Antibody Fv design against peptide deformylase

The starting design was an antibody Fv modelled on an exposed stretch of β-strands and neighbouring loops of peptide deformylase. All structures and binding effects described here were computed and would need to be confirmed by experiment.

Target sequence: MIKKICLLGDPRLYEVSKEVKQEETEQMKVLQQDLHDTMMEYRRVHHAGRAIAAPQIGVRKRVLYMNTGQPVLFINPVLEFPDMEKMEVLDDCMSFPGLRVWVERYGRCRIHYRDLDWKEYSMELEGDLAELLQHEYDHLDGILATMRARDSRSFVMTDE

Starting design: VH: EVQLVESGGGLVQPGGSLRLSCAASGYLIYFRGTHWVRQAPGKGLEWVGMIIPQKDEIRFNPNFKDRFTISADTSKNTAYLQMNSLRAEDTAVYYCATRGVASEAFDYWGQGTLVTVSS VL: DIQMTQSPSSLSASVGDRVTITCKSSQSLYSSKRNKNALAWYQQKPGKAPKLLIYWADKLQSGVPSRFSGSGSGTDFTLTISSLQPEDFATYYCQQYLELPFTFGQGTKVEIK

Here is the predicted structure of the unmutated complex.
Amino acid sequence: MIKKICLLGDPRLYEVSKEVKQEETEQMKVLQQDLHDTMMEYRRVHHAGRAIAAPQIGVRKRVLYMNTGQPVLFINPVLEFPDMEKMEVLDDCMSFPGLRVWVERYGRCRIHYRDLDWKEYSMELEGDLAELLQHEYDHLDGILATMRARDSRSFVMTDE
Amino acid sequence: EVQLVESGGGLVQPGGSLRLSCAASGYLIYFRGTHWVRQAPGKGLEWVGMIIPQKDEIRFNPNFKDRFTISADTSKNTAYLQMNSLRAEDTAVYYCATRGVASEAFDYWGQGTLVTVSS
Amino acid sequence: DIQMTQSPSSLSASVGDRVTITCKSSQSLYSSKRNKNALAWYQQKPGKAPKLLIYWADKLQSGVPSRFSGSGSGTDFTLTISSLQPEDFATYYCQQYLELPFTFGQGTKVEIK
Repeated sequence: MIKKICLLGDPRLYEVSKEVKQEETEQMKVLQQDLHDTMMEYRRVHHAGRAIAAPQIGVRKRVLYMNTGQPVLFINPVLEFPDMEKMEVLDDCMSFPGLRVWVERYGRCRIHYRDLDWKEYSMELEGDLAELLQHEYDHLDGILATMRARDSRSFVMTDE
Repeated sequence: EVQLVESGGGLVQPGGSLRLSCAASGYLIYFRGTHWVRQAPGKGLEWVGMIIPQKDEIRFNPNFKDRFTISADTSKNTAYLQMNSLRAEDTAVYYCATRGVASEAFDYWGQGTLVTVSS
Repeated sequence: DIQMTQSPSSLSASVGDRVTITCKSSQSLYSSKRNKNALAWYQQKPGKAPKLLIYWADKLQSGVPSRFSGSGSGTDFTLTISSLQPEDFATYYCQQYLELPFTFGQGTKVEIK
């Protein structure tokens, strides 16, 4: 089902999401479909949107969904950083369409997660995908890219 | 945990064909490339080629590219090495391996599968 | 293609010895993109797959004992085992991963005396 996306200023976006329990995996199948449908509708309208976090549709669970060609559901993800190198990026988000923010992200990350069968995976990412998953992971902790702006001049409006 | 398991090795006649499989677990081969490396009995290591499905990228050591092909089935999380027109010098243990994002070196290897080409 | 030459091709040593293996490349392995030398060292025991020891010439892989170390830059690289242990009998390979095709040294066999 296509769900309403929580926009910047919605207090639900600042809440910390709860871990998924193994016995909840059937409900996570429904959540995956909702995240997929919502992201794909956003993509149809805005020609953007490669990932979405559960709190962006008002669900306080530690779940991310990504589809850049292969759908991936991240249950209870944990990020780590193999080194301290950073890059400056212009971040965007479904929760503030038309606004982009200059932020600093790690250039590489490792994400550990479970799938719907409760099997453990890791994914090692750099560059664009590393930025993407850091952005989505932050939503699970109630952190928006607007909160990571370097200063008040870091905000950019999209006119295209 | 990250694991790679090769299969499909065996005895084959010169001029024959064989398909090797590399089944991955603990990660998705769509995002993390699969490499093939071989080792003839009592010899060193030789890089054969690789595939990165996300980038639609396939690369070969020039010594092999007109006889070998590499493919992947991402729904099975499995990469394949198709070997054709096999020669005695293709006798080797064939490994699959993957590269770490920080190291860019081969941090995980399968146990290998033996291919024997005998006349 | 970048050629990799290891020296010696074999050596005999006793437990507790310091062992040094050298690797020379036909071209510099320095990556300007990464500001590092794209050289790895692997250990291989009979019937087993290679195991990564060292990457970026001098970085120790997680889970590898600290008696292993790597050094060098450009075209000349060294793997050192500071105090050889019984489990270190193996063949050691250097590998460049600066450019395709990736290439390996011919190997150095380390045997107990």

Residues are numbered sequentially along each chain, not by an antibody scheme. In CDR-H1, heavy G26 made a backbone-to-backbone hydrogen bond with target S122, while heavy L28, Y30 and F31 covered a partly hydrophobic patch. Heavy F31 lay against target M66, V72, M123 and L129, and heavy R32 formed a salt bridge with target E124.

In CDR-H3, heavy V101 rested along the strand containing target E124, and heavy A102 against target P82. Heavy E104 and D107 sat near like charges, target E126 and E124 respectively. From CDR-L1, light R34 reached target E126. Each mutant was made from, and compared with, the best design so far, called the template.

Mutant 1. Heavy L28M replaced a CDR-H1 leucine that packed against target V72 and Y121. It was far inferior by the score. The mutant could not be placed reliably on the target, so its contacts were unknown. Methionine is also hydrophobic, which suggests that the branched shape of leucine mattered here.

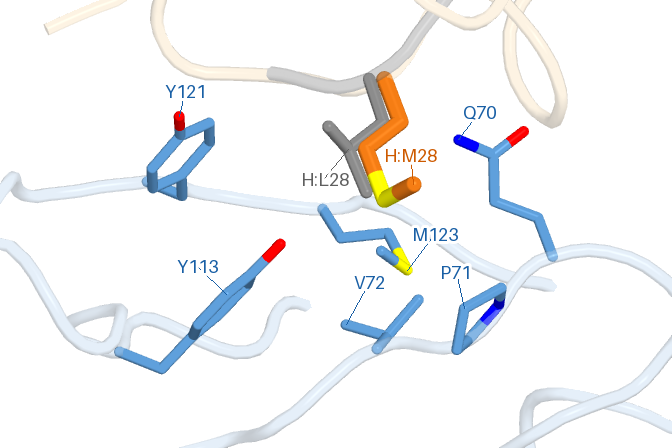
Heavy L28M near target V72, Y121 and M123, with the old side chain gray, the new one orange and target residues blue. Here and below, any dashes link polar atoms that lie close in one sampled model; the text follows the consensus of the predictions, so the two can differ.

Mutant 2. Light R34I removed the arginine that paired with target E126 while lying close to the positive target R108. The score rated it far inferior to the template. No dependable pose emerged. A hydrophobic side chain was probably a poor fit beside two charged residues.

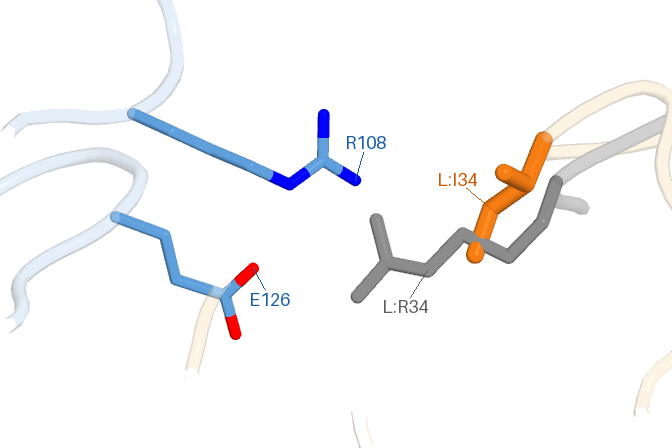
Light R34I beside target R108 and E126.

Mutant 3. Heavy V101E changed the CDR-H3 valine that lay against target R108, E124, L125 and E126 and made a backbone hydrogen bond to target E124. This mutant was also far inferior. Its binding mode was uncertain, but a carboxylate between two target glutamates would be expected to suffer repulsion.

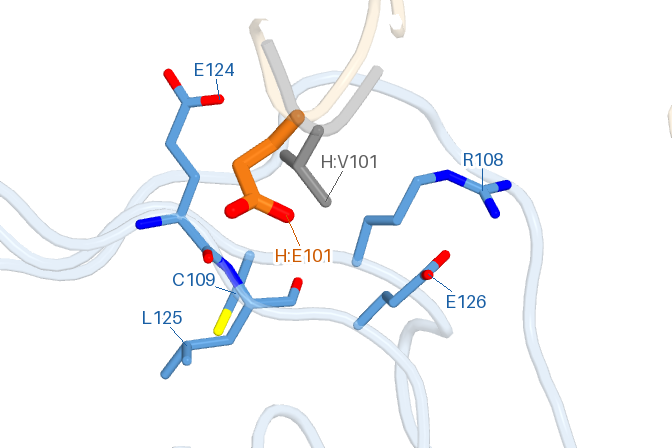
Heavy V101E laid onto the earlier design's pose, with target R108, E124, L125 and E126.

Mutant 4. Light A38N enlarged a CDR-L1 residue that had no consistent contact with the target. By the score it was inferior, and the model did not settle on a pose. Interface contacts offered no explanation, though asparagine may have crowded the antibody's own loops.

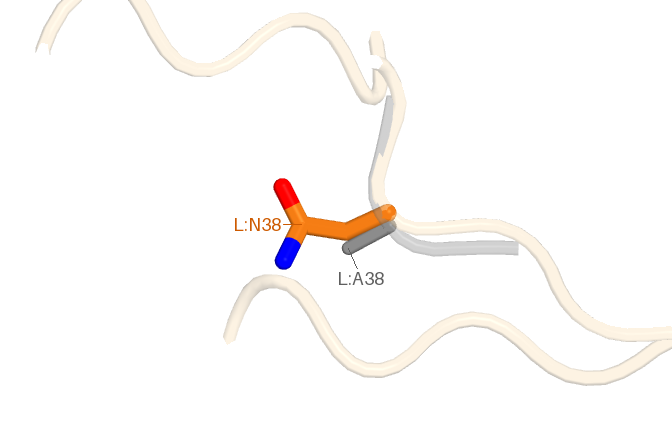
Light A38N, with no target residue near enough to be drawn.

Mutant 5. Heavy G26I put a branched side chain on the glycine whose backbone bonded to that of target S122. The result was far inferior, with no trustworthy placement on the target. Glycine allows backbone angles that isoleucine resists, and the hydrogen bond may have depended on that freedom.

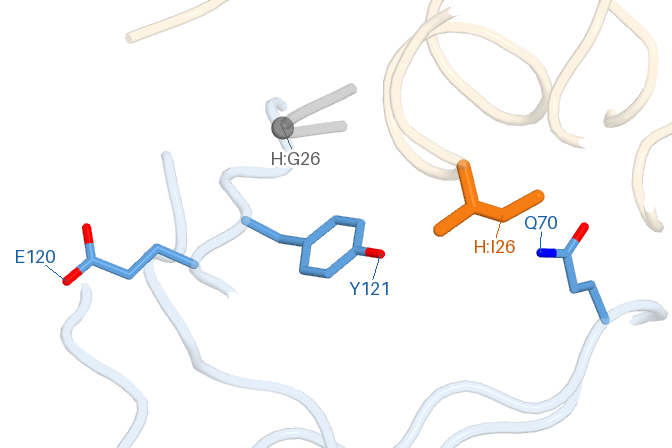
Heavy G26I laid onto the earlier design's pose, near target Q70, E120 and Y121.

Mutant 6. Heavy G100L added a side chain to a CDR-H3 glycine that only grazed target E124. It was superior by the score and became the template. The leucine packed against target E124, probably filling open space along the glutamate's nonpolar stem. The gain came even though heavy R32 lost its salt bridge and heavy V101 lost its packing on target L125 and E126.

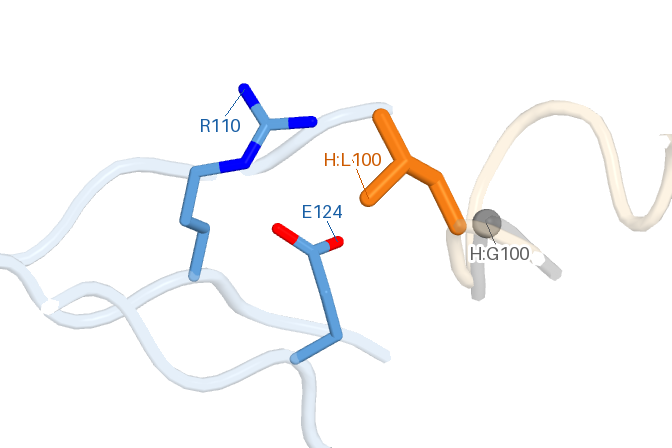
Heavy G100L beside target R110 and E124.

Mutant 7. Heavy Q54F altered a CDR-H2 glutamine in marginal contact with target L129. It proved far inferior to the new template. The pose was too uncertain to interpret. A nearby target leucine did not guarantee a place for an aromatic ring, perhaps because space was short.

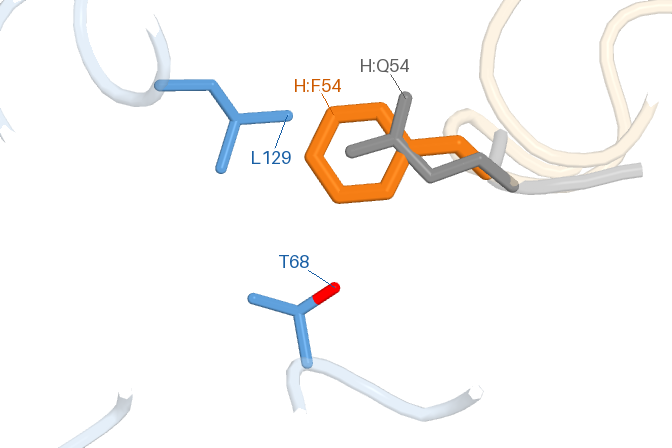
Heavy Q54F near target T68 and L129.

Mutant 8. Light R34Y returned to the arginine that still bridged to target E126 next to target R108. The score placed it far below the template, and no convincing complex was predicted. As with isoleucine, a bulky and largely nonpolar group seemed ill suited to this charged spot.

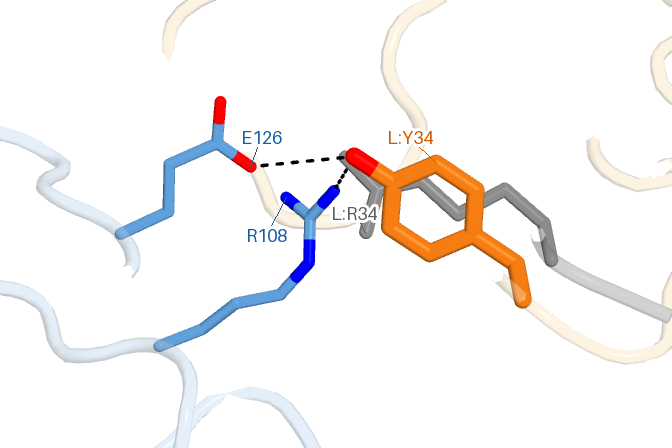
Light R34Y with target R108 and E126.

Mutant 9. Heavy L100W enlarged the leucine that packed against target E124. Tryptophan was superior by the score and was carried forward. It kept the same contact, so no new partner accounted for the gain. The broad ring probably covered the strand more fully, in keeping with the trend from glycine to leucine.

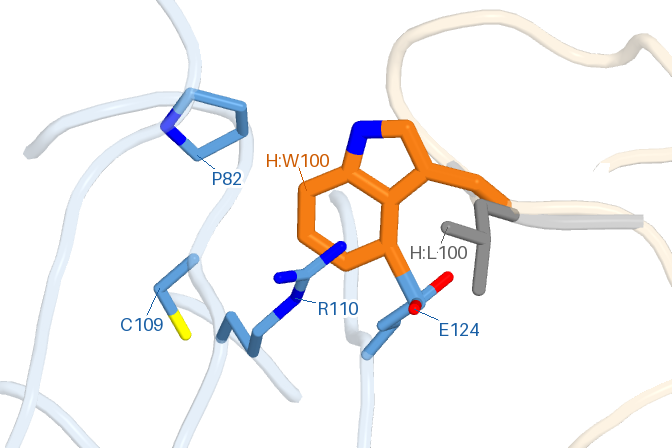
Heavy L100W among target P82, C109, R110 and E124.

Mutant 10. Light R34N shortened and neutralised the arginine, which in this template lay near target R108 without a steady salt bridge. The score was essentially unchanged, and the template was retained. Asparagine made no lasting contact with the target. A positive charge thus appeared dispensable here, at least with a small polar replacement.

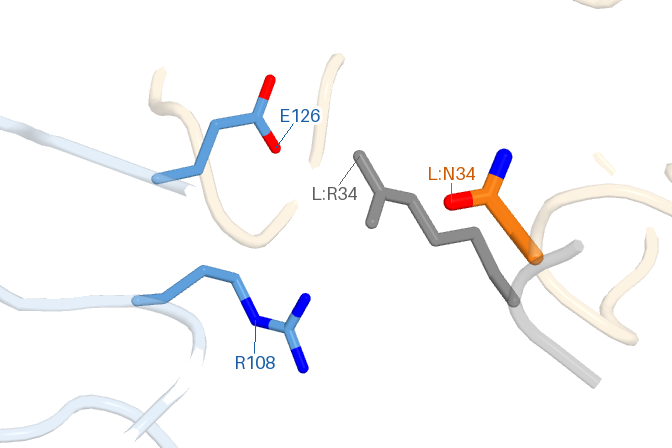
Light R34N near target R108 and E126.

Mutant 11. Heavy E104R reversed the charge of a CDR-H3 glutamate that had no steady target contact in this template. The mutant was far inferior. The arginine only brushed target E126 and formed no salt bridge. That contact did not explain so large a loss, which may have arisen within the loop itself.

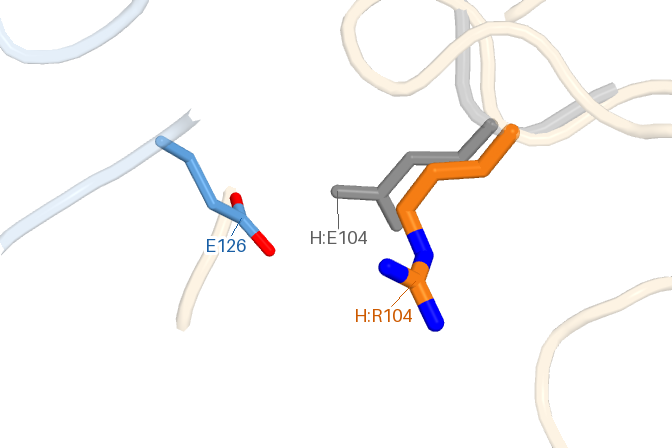
Heavy E104R beside target E126.

Mutant 12. Light R34K exchanged the arginine near target R108 for another positive residue. It was on a par with the template, which stayed in place. Lysine sat close to the same like charge. Across the four substitutions, this position seemed to accept polar residues better than hydrophobic ones, although the two kinds were tested on different templates.

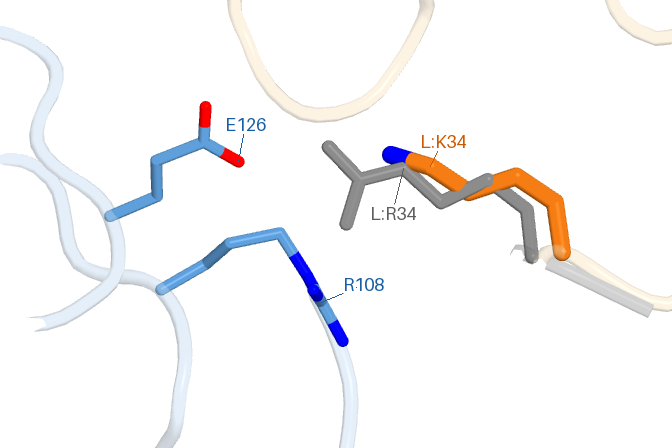
Light R34K with target R108 and E126.

Mutant 13. Heavy R32Q replaced the CDR-H1 arginine, which by now made only slight contact with target E124. It was far superior by the score and became the template. The glutamine hydrogen-bonded to the backbone of target E124, and heavy V101 regained its packing on target L125. The shorter, neutral amide probably suited the strand edge better than a long arginine that had lost its salt bridge.

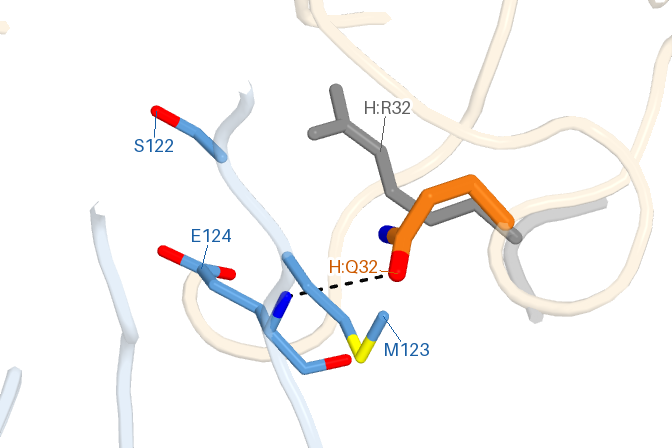
Heavy R32Q beside target S122, M123 and E124.

Mutant 14. Heavy Y30E substituted the CDR-H1 tyrosine that rested on the target loop at G69 and Q70. By the score it was far inferior. The glutamate made only glancing contact with target Q70 and none with target G69. The likely cost was the flat ring surface that had lain against the loop.

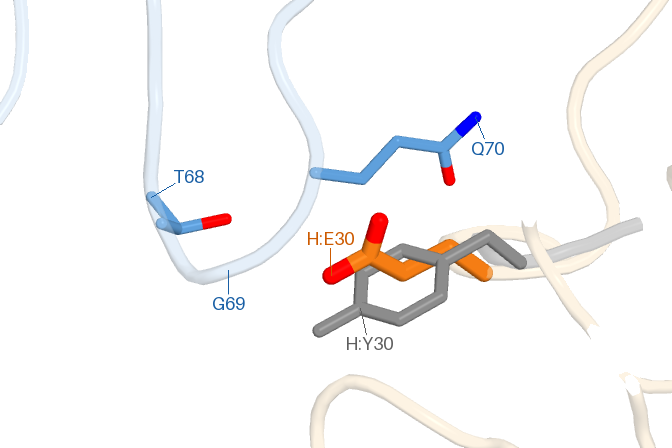
Heavy Y30E near target T68, G69 and Q70.

The best design overall was mutant 13, carrying heavy R32Q/G100W. It was far superior to the starting design by the score, and its interface was predicted with confidence.

Final design: VH: EVQLVESGGGLVQPGGSLRLSCAASGYLIYFQGTHWVRQAPGKGLEWVGMIIPQKDEIRFNPNFKDRFTISADTSKNTAYLQMNSLRAEDTAVYYCATRWVASEAFDYWGQGTLVTVSS VL: DIQMTQSPSSLSASVGDRVTITCKSSQSLYSSKRNKNALAWYQQKPGKAPKLLIYWADKLQSGVPSRFSGSGSGTDFTLTISSLQPEDFATYYCQQYLELPFTFGQGTKVEIK

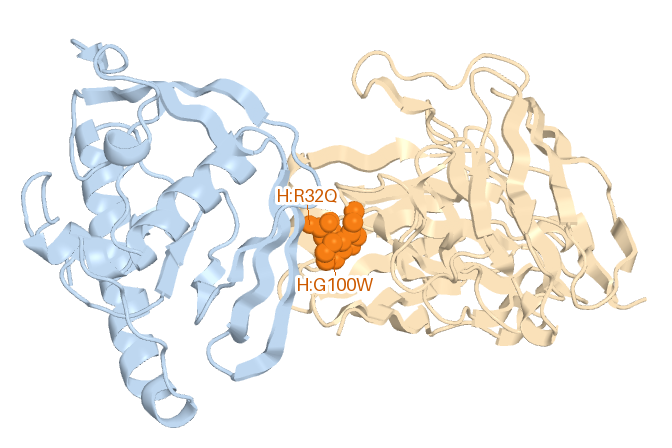
The final complex, with the target pale blue, the binder pale orange and the side chains that differ from the start as orange spheres.

In the final model, heavy W100 packed against target R110, S122, M123 and E124. Heavy Q32, V101 and A102 all hydrogen-bonded to target E124, and heavy Y108 to target R110. Heavy V101 again touched target E126, and light R34 again formed its salt bridge to that residue.

For this target, the predictions favored a heavy-chain interface built on packing and backbone hydrogen bonds along the strand from target S122 to E126. They favored a large hydrophobic residue at heavy 100, with tryptophan the best tried, and alongside it a neutral amide at heavy 32. Glycine at heavy 26, leucine at heavy 28, tyrosine at heavy 30 and valine at heavy 101 were each preferred to the one alternative tested. Heavy F31 sat in the hydrophobic patch but was never varied. Light 34 tolerated arginine, lysine or asparagine.

The predictions disfavored acidic residues at heavy 30 and 101, hydrophobic residues at light 34, and added bulk at heavy 26, heavy 54 and light 38. They also argued against arginine at heavy 104, despite the opposite charge of nearby target E126.